# Side-chain swaps in a minibinder for a cyclic nucleotide-binding protein

The target is a cyclic nucleotide-binding protein, with this sequence: MKFHHIFRNWKDICEVDAGQVIFAEGDPADAMYFILSGEVELNLGGESFAVESSDGMIGETALLGSGSRSGTATARTDARLARLDREQLRQLMGSDTDFALHVMAGFANRLRAVDTFISTHLGHKPRDAG

The starting binder has this sequence: SIKKDEKLIQELVEAFFELLEMAGLSIDGLEDFLSIIEEHIKKAEKKTNKEKYEMMKDRIEELIEEKKAQ

Modelled complex:
Amino acid sequence: MKFHHIFRNWKDICEVDAGQVIFAEGDPADAMYFILSGEVELNLGGESFAVESSDGMIGETALLGSGSRSGTATARTDARLARLDREQLRQLMGSDTDFALHVMAGFANRLRAVDTFISTHLGHKPRDAG
Amino acid sequence: SIKKDEKLIQELVEAFFELLEMAGLSIDGLEDFLSIIEEHIKKAEKKTNKEKYEMMKDRIEELIEEKKAQ
């Protein structure tokens, strides 16, 4: 785990059991989570589109954007999560360049995963013909 | 499905811009991240995927120009 030292003394640690729902699609969002250990599955409309593990993040989209969870997060294994609100995220992003680049890269990969899911499950239309 | 796709894409783009603002990356950091985005553009198989990454690229380039103007 690359960022263990950032979260070593973190106060808001959530321990969840395998199968536990962390948040559900449509829930209001006031935090995101950084995964310290375990695996978390992300679903849109009941179908999996990503699995995050140690050093991964979940829930950042809703915290930063609409304020509503766009998908459901369920623990695949027992997991430990660091809970961050918007201000805590801002402080870490602004103070640790390696952490900031890691978060940005993870988001770019998340965007790809969501877009692939949409193209596979919701966008079975013919390609745009010019 | 188009309205649902559009809403989700908009939420992702908004989240991206907020993260980019929080990071406060230097010109060098922005250029490093631009390389990551360009890799995603190269790997994208669908026009809509490319369009999203091109929006992110454009914003990063705007920030680089803004920092150079300071």

Every structure and outcome here comes from computation, and none from measurement.

## The two ends of the binder's first helix

Problem: With the swaps S1V and I2W, is the binder predicted to become less sticky toward the target?

Solution: No, about equally sticky. Binder position 1 finds no lasting partner as serine or valine, and Trp2 gives up the contact Ile2 makes with target Lys125. Binder Ile9 picks up target Val114 and Asp115, while binder Leu19 loses target Met104. The start remains the parent sequence, the best design so far, on which the next candidate is built.

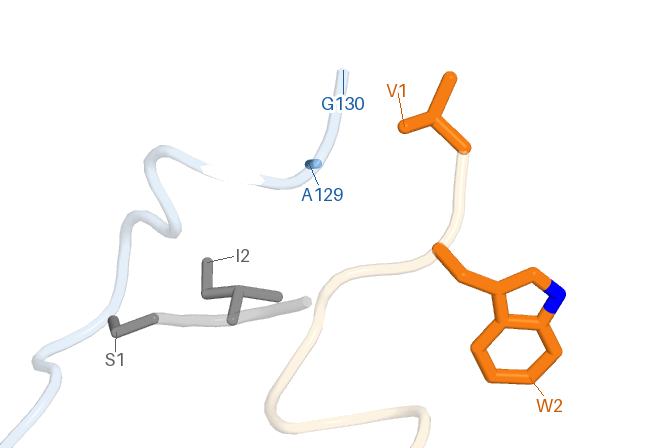
S1V and I2W with target Ala129 and Gly130, the old binder laid onto the new pose, with old side chains gray, new ones orange and target residues blue. Here and below, any dashes link polar atoms that lie close in one sampled model; the text follows the consensus of the predictions, so the two can differ.

Problem: After E18R and A23M, is the binder expected to bind more or less avidly?

Solution: Less avidly, it seems. In the parent sequence, Glu18 forms a salt bridge with target Arg86, and Ala23 grazes target Met93, Gly94 and Ala100. Arginine might repel Arg86, or methionine might crowd its neighbors, but the candidate cannot be placed reliably on the target, so both ideas are guesses. Neither swap is kept.

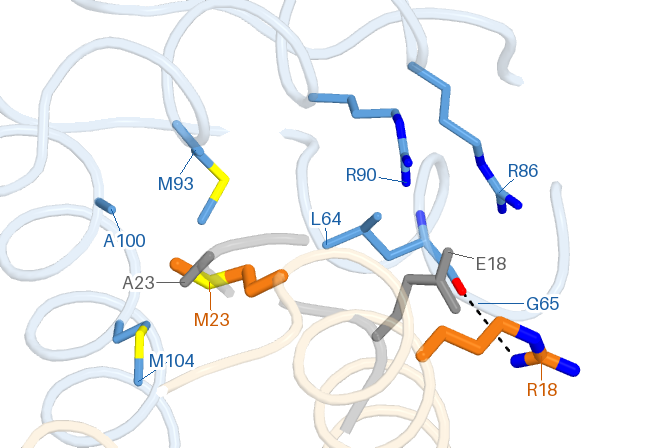
E18R and A23M among target Leu64, Arg86, Arg90, Met93 and Ala100.

Problem: Is the E18V candidate predicted to improve on the parent sequence?

Solution: No, it is roughly equal, and Glu18 stays. Valine gives up the salt bridge and only brushes target Leu64 and Arg86, while binder Met56 loses target Leu111. The bridge may be worth little overall, as often happens when water competes for charged groups.

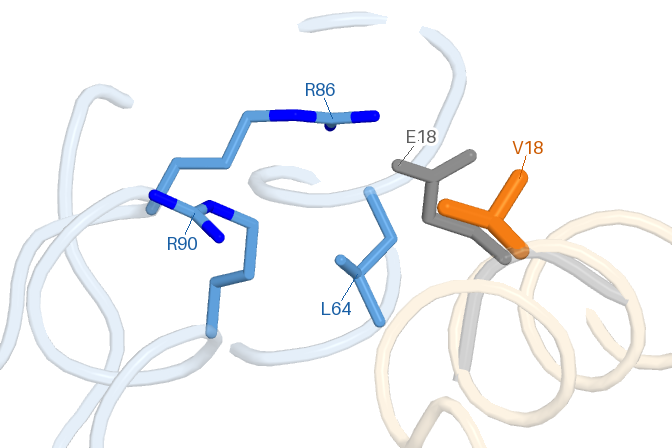
E18V beside target Leu64, Arg86 and Arg90.

## Around target Phe107, Leu111 and Arg112

Problem: True or false: the H40F candidate is predicted to bind less tightly than the parent sequence.

Solution: False; predicted binding is roughly equal. His40, in the binder's second helix, rests against target Ala108 and Arg112 and hydrogen-bonds to Asn109. Phenylalanine keeps that packing and trades the hydrogen bond for contact with target Leu111, apparently an even exchange. His40 stays.

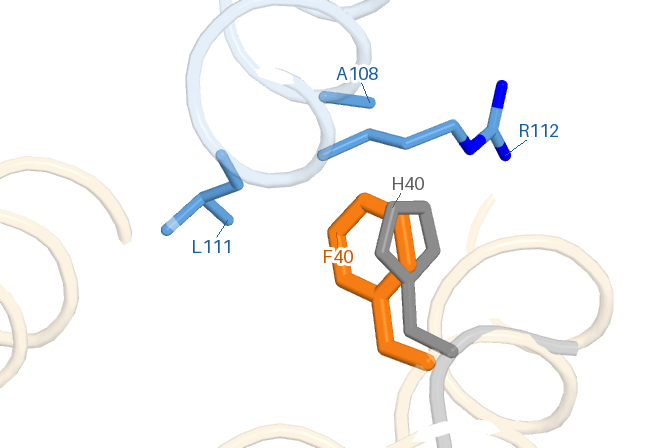
H40F with target Ala108, Leu111 and Arg112, the old binder laid onto the new pose.

Problem: Is the M56F candidate modelled as a stronger binder than the parent sequence?

Solution: No, equivalent. Met56, in the binder's third helix, touches target Leu111, and phenylalanine does the same, while binder Leu19 loses target Met104. The ring reaches no new partner, which may be why it adds nothing. The swap is set aside.

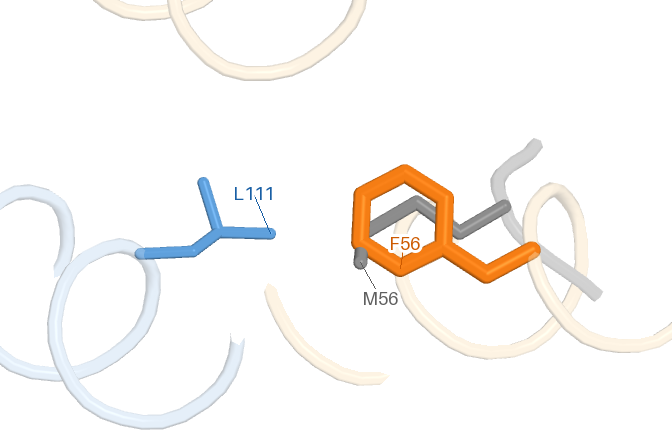
M56F next to target Leu111.

Problem: Predicted gain, loss or no change from L19A with Y53L?

Solution: Loss, so the pair is dropped. Binder Leu19 normally sits among target Leu64, Met93, Val103, Met104 and Phe107. Tyr53, in the binder's third helix, lies against target Leu111 and Arg112 and hydrogen-bonds to the backbone of Ala108 and Arg112, which a leucine side chain cannot do. With two swaps and no dependable model of the complex, this candidate cannot show which is responsible.

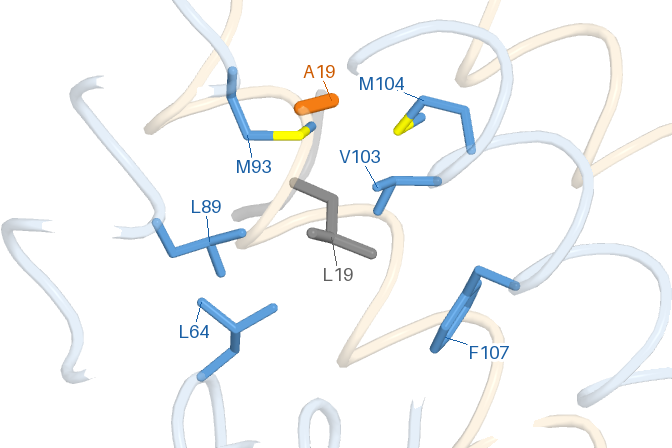
L19A laid onto the earlier design's pose, among target Leu64, Leu89, Met93, Val103, Met104 and Phe107.

## The early turns of the binder's first helix

Problem: With E11L, does the modelled binder become less sticky?

Solution: No, about equally sticky. Glutamate and leucine at binder position 11 both lean on Ser66 in a target loop, and binder Ile9 gains contact with target Asp115. A small polar serine probably offers leucine little surface to bury. Glu11 stays.

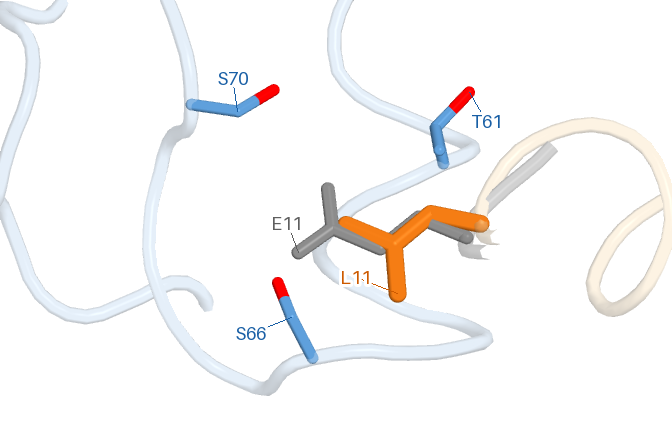
E11L near target Thr61, Ser66 and Ser70.

Problem: After D5F, is the binder predicted to bind more or less avidly?

Solution: Far more avidly, by the prediction. Binder Asp5 touches only target Ile118, whereas Phe5 settles among target Leu44, Glu47, Phe49, Phe117, Ile118 and Leu122. This largely hydrophobic pocket likely suits an aromatic ring much better than a short, charged side chain.

Binder Lys4, Leu8 and Ile9 also gain contacts with target Leu44, Phe49 and Leu111 respectively, though binder Phe16 and Leu19 lose target Met104. The D5F candidate becomes the parent sequence.

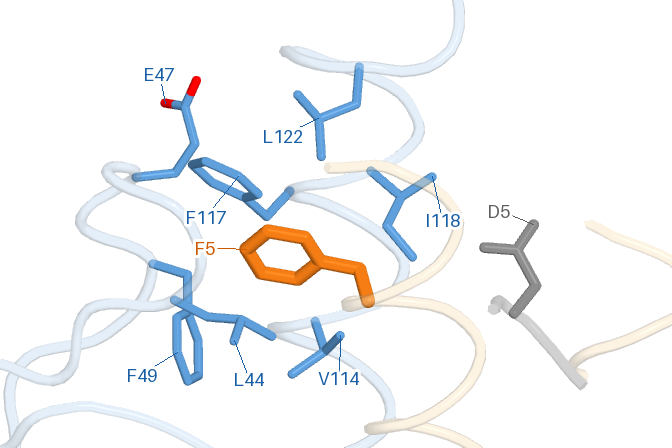
D5F among target Leu44, Glu47, Phe49, Phe117, Ile118 and Leu122, the old binder laid onto the new pose.

Problem: Would you expect I2V to improve on this parent sequence?

Solution: No, it is computed to be roughly equal. Binder Ile2 now touches target Ile118, and valine touches target Leu122 instead. One hydrophobic contact seems to stand in for another, and Ile2 stays.

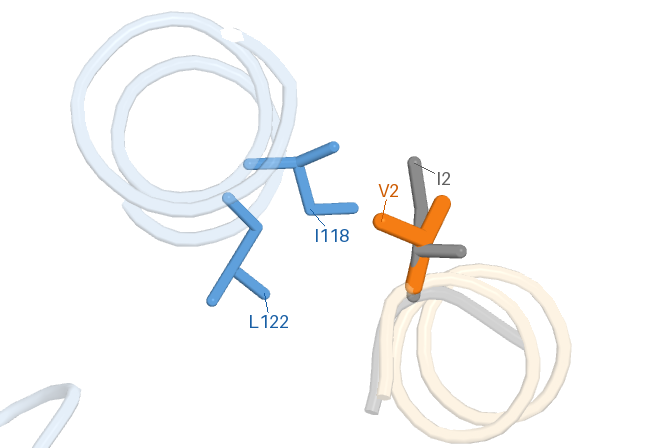
I2V beside target Ile118 and Leu122.

## The binder's second helix, the loop after it and the neighboring helices

Problem: True or false: with K4L and F33W, the candidate is predicted to bind less tightly than the parent sequence.

Solution: True, its predicted binding is looser. Binder Leu4 keeps contact with target Leu44 but lacks the salt bridge from Lys4 to target Glu25. In the binder's second helix, Trp33 adds target Ala105 and Ala108 to Leu101 and Met104, yet binder Ala23, Ile36 and His40 each lose packing. The missing charge pair or the bulky ring could be responsible, and neither swap is kept.

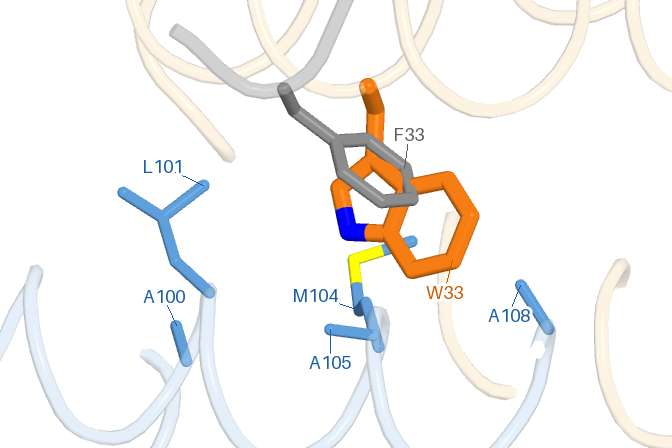
F33W with target Ala100, Leu101, Met104, Ala105 and Ala108.

Problem: Is the K46H candidate a stronger predicted binder than the parent sequence?

Solution: No, equivalent. Lys46, in the loop between the binder's second and third helices, only skims target Asp115 and Ser119. Histidine sits more firmly against Ser119, while binder Ile36 loses target Ala105. These small shifts may cancel, and the swap is not kept.

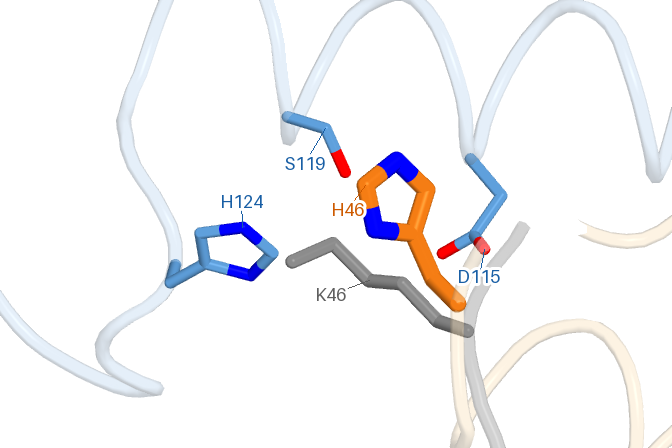
K46H near target Asp115, Ser119 and His124.

Problem: Computed gain, loss or no change from H40E?

Solution: Loss. Binder Glu40 forms a salt bridge with target Arg112, but gives up histidine's packing against target Ala108, Asn109 and Arg112 and its hydrogen bond to Asn109. Binder Lys43 also loses a backbone hydrogen bond with target Arg112, and their positive charges end up close together. Since phenylalanine is tolerated here in an earlier candidate, ring packing probably matters more than charge pairing. His40 stays.

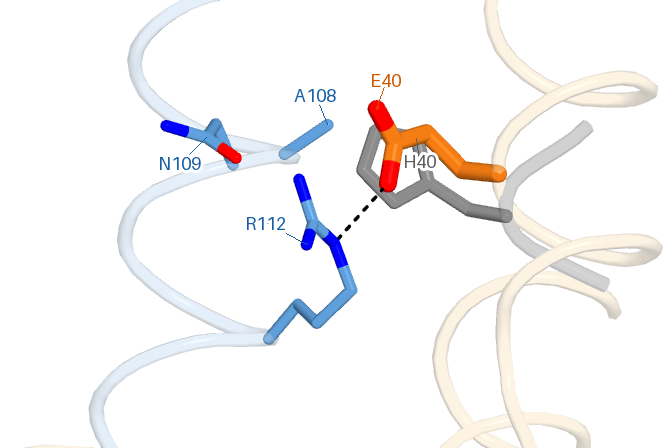
H40E facing target Ala108, Asn109 and Arg112.

Problem: With E11I and E18V in its first helix, is the binder expected to become less sticky?

Solution: No, about equally sticky. Binder position 11 trades a hydrogen bond to target Ser70 for packing against Thr61. Binder Val18 keeps target Leu64 but loses the bridge to Arg86. As the single swaps at these positions also suggest, neither glutamate seems essential. The parent sequence is unchanged.

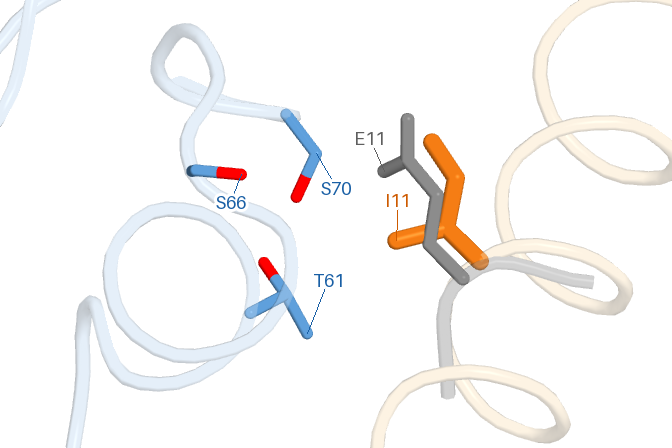
E11I with target Thr61, Ser66 and Ser70.

Problem: After K46T and N49A, does the modelled binder bind more or less avidly?

Solution: More avidly, it seems. Unlike the loosely placed lysine, binder Thr46 hydrogen-bonds to target Asp115 through both backbone and side chain, and nestles against Asp115, Ile118 and Ser119. Ala49, at the start of the binder's third helix, loses asparagine's hydrogen bond to Asp115 but still touches it. Binder Glu45 adds a backbone hydrogen bond to the same aspartate, and some packing shifts elsewhere.

The smaller side chains may let the loop close around target Asp115, although neither swap can be credited alone. Both enter the parent sequence.

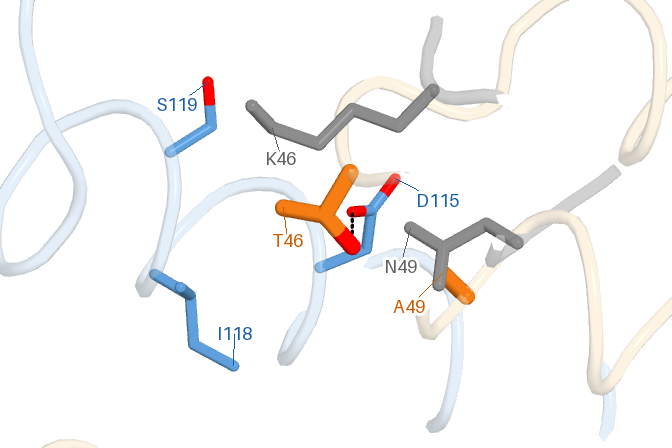
K46T and N49A with target Asp115, Ile118 and Ser119.

Problem: Is the candidate carrying F33Y and Y53D predicted to be an improvement?

Solution: No, a large step backward. Binder Tyr33 keeps target Met104, adds a hydrogen bond to its backbone and exchanges target Ala105 for Leu101. Binder Asp53 makes no lasting contact, giving up tyrosine's packing against target Ala108, Leu111 and Arg112 and its hydrogen bonds to the target backbone. Binder Glu45 also loses its bonds to target Asp115 and Ser119. The contacts cast suspicion on Y53D, but the swaps are not tested separately, and both are dropped.

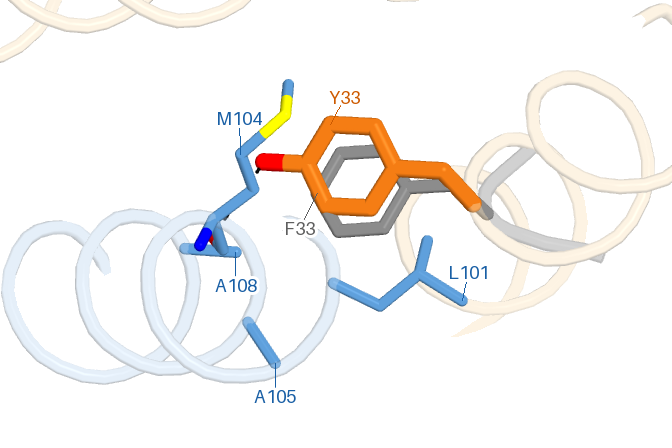
F33Y beside target Leu101, Met104, Ala105 and Ala108.

## Along the face of the binder's first helix

Problem: True or false: K4S with I9T makes predicted binding less tight.

Solution: False; it is computed to be roughly equal. Binder Ser4 loses the salt bridge to target Glu25 but still touches Leu44. Binder Thr9, branched like isoleucine, keeps target Leu111 and Val114. The bridge therefore looks dispensable, which hints that tryptophan is the trouble in the K4L and F33W candidate. The parent sequence stands.

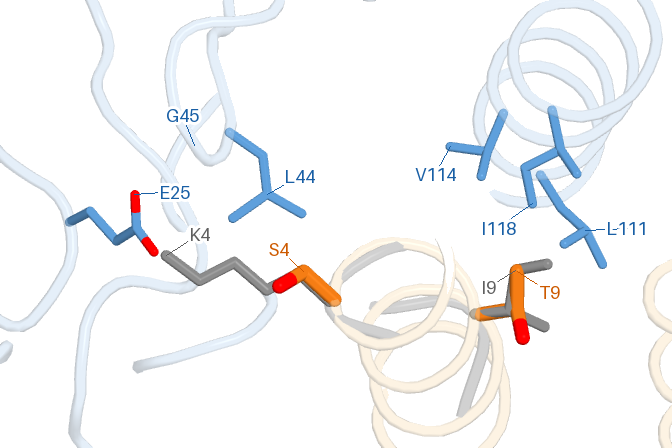
K4S and I9T with target Glu25, Leu44, Leu111 and Val114.

Problem: Is the L8V candidate expected to be a stronger binder than the parent sequence?

Solution: No, equivalent. Binder Leu8 lies against target Leu44, Phe49 and Val114, whereas valine scarcely reaches Leu44, Ser70 and Val114. Binder Ile2 gains target Leu122, but the contacts do not clearly explain why the lost packing costs so little. Leu8 stays.

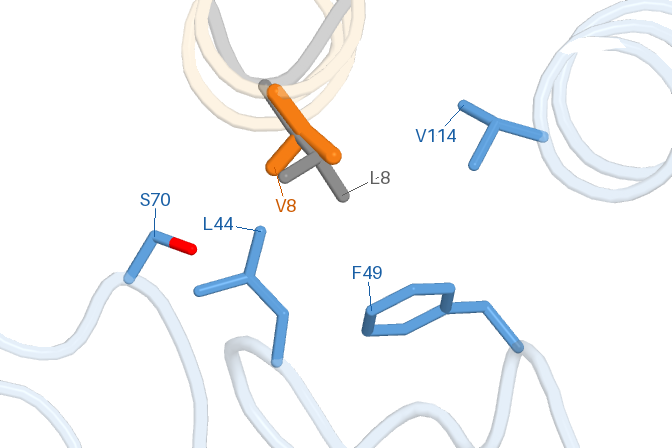
L8V among target Leu44, Phe49, Ser70 and Val114.

Problem: Predicted gain, loss or no change from L19A alone?

Solution: Gain, and L19A joins the parent sequence. Binder Leu19 contacts target Leu64, Leu89, Met93, Val103 and Phe107, while alanine touches just Met104 and Phe107. Binder Ile2 and Glu18 gain packing against target Leu122 and Arg86 respectively, and binder Leu12 loses target Phe107.

Perhaps leucine overfills this spot and alanine lets the helix seat more comfortably. The result also points to Y53L in the earlier pairing with L19A, although that candidate has a different parent sequence.

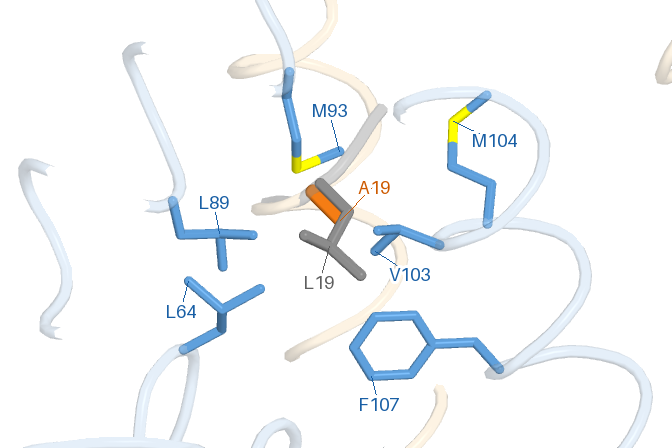
L19A among target Leu64, Leu89, Met93, Val103, Met104 and Phe107.

Problem: With E18Q, is the binder predicted to become less sticky?

Solution: No, about equally sticky. Binder Gln18 still rests on target Leu64 and replaces the salt bridge to Arg86 with a hydrogen bond. As with valine, a neutral residue seems to serve about as well. Glu18 stays.

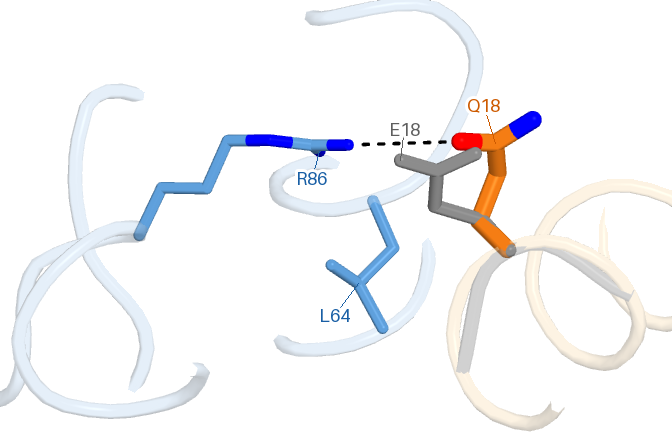
E18Q beside target Leu64 and Arg86.

## The whole interface

The best design overall carries D5F, L19A, K46T and N49A, and is predicted to be far better than the start: SIKKFEKLIQELVEAFFEALEMAGLSIDGLEDFLSIIEEHIKKAETKTAKEKYEMMKDRIEELIEEKKAQ

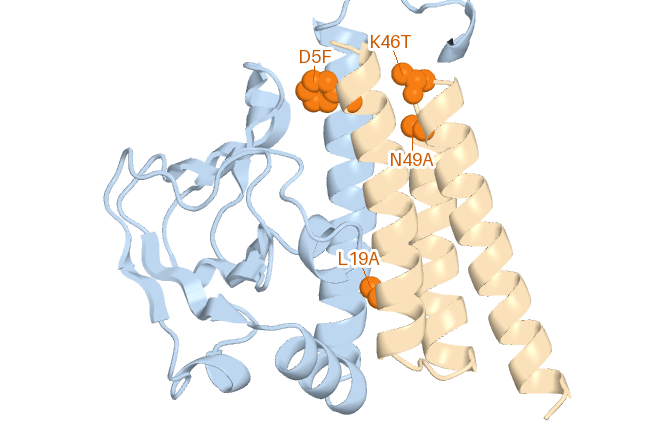
The whole final complex, with the target pale blue, the binder pale orange and side chains that differ from the start as orange spheres.

The predictions most clearly favor phenylalanine at binder position 5, filling the pocket around target Leu44, Phe49, Phe117 and Ile118. They favor a small alanine at position 19, opposite target Met104 and Phe107, and the compact binder pair Thr46 and Ala49, with the loop hydrogen-bonding to target Asp115.

They also favor keeping a ring at binder position 40 and, by inference from paired swaps, tyrosine at 53, both facing target Ala108 and Arg112. Binder Leu12, Ala15, Phe16, Met22 and Phe33 supply further hydrophobic packing in the model, though none is tested alone. Binder positions 1, 2, 4, 8, 9, 11 and 56 each tolerate some change without benefit, as does position 18 with a neutral residue.

The predictions disfavor glutamate at binder position 40, along with the candidates that remove Tyr53, combine Leu4 with Trp33, or combine Arg18 with Met23. Across this series, they appear to reward a side chain that fits its site more than extra bulk or an extra salt bridge.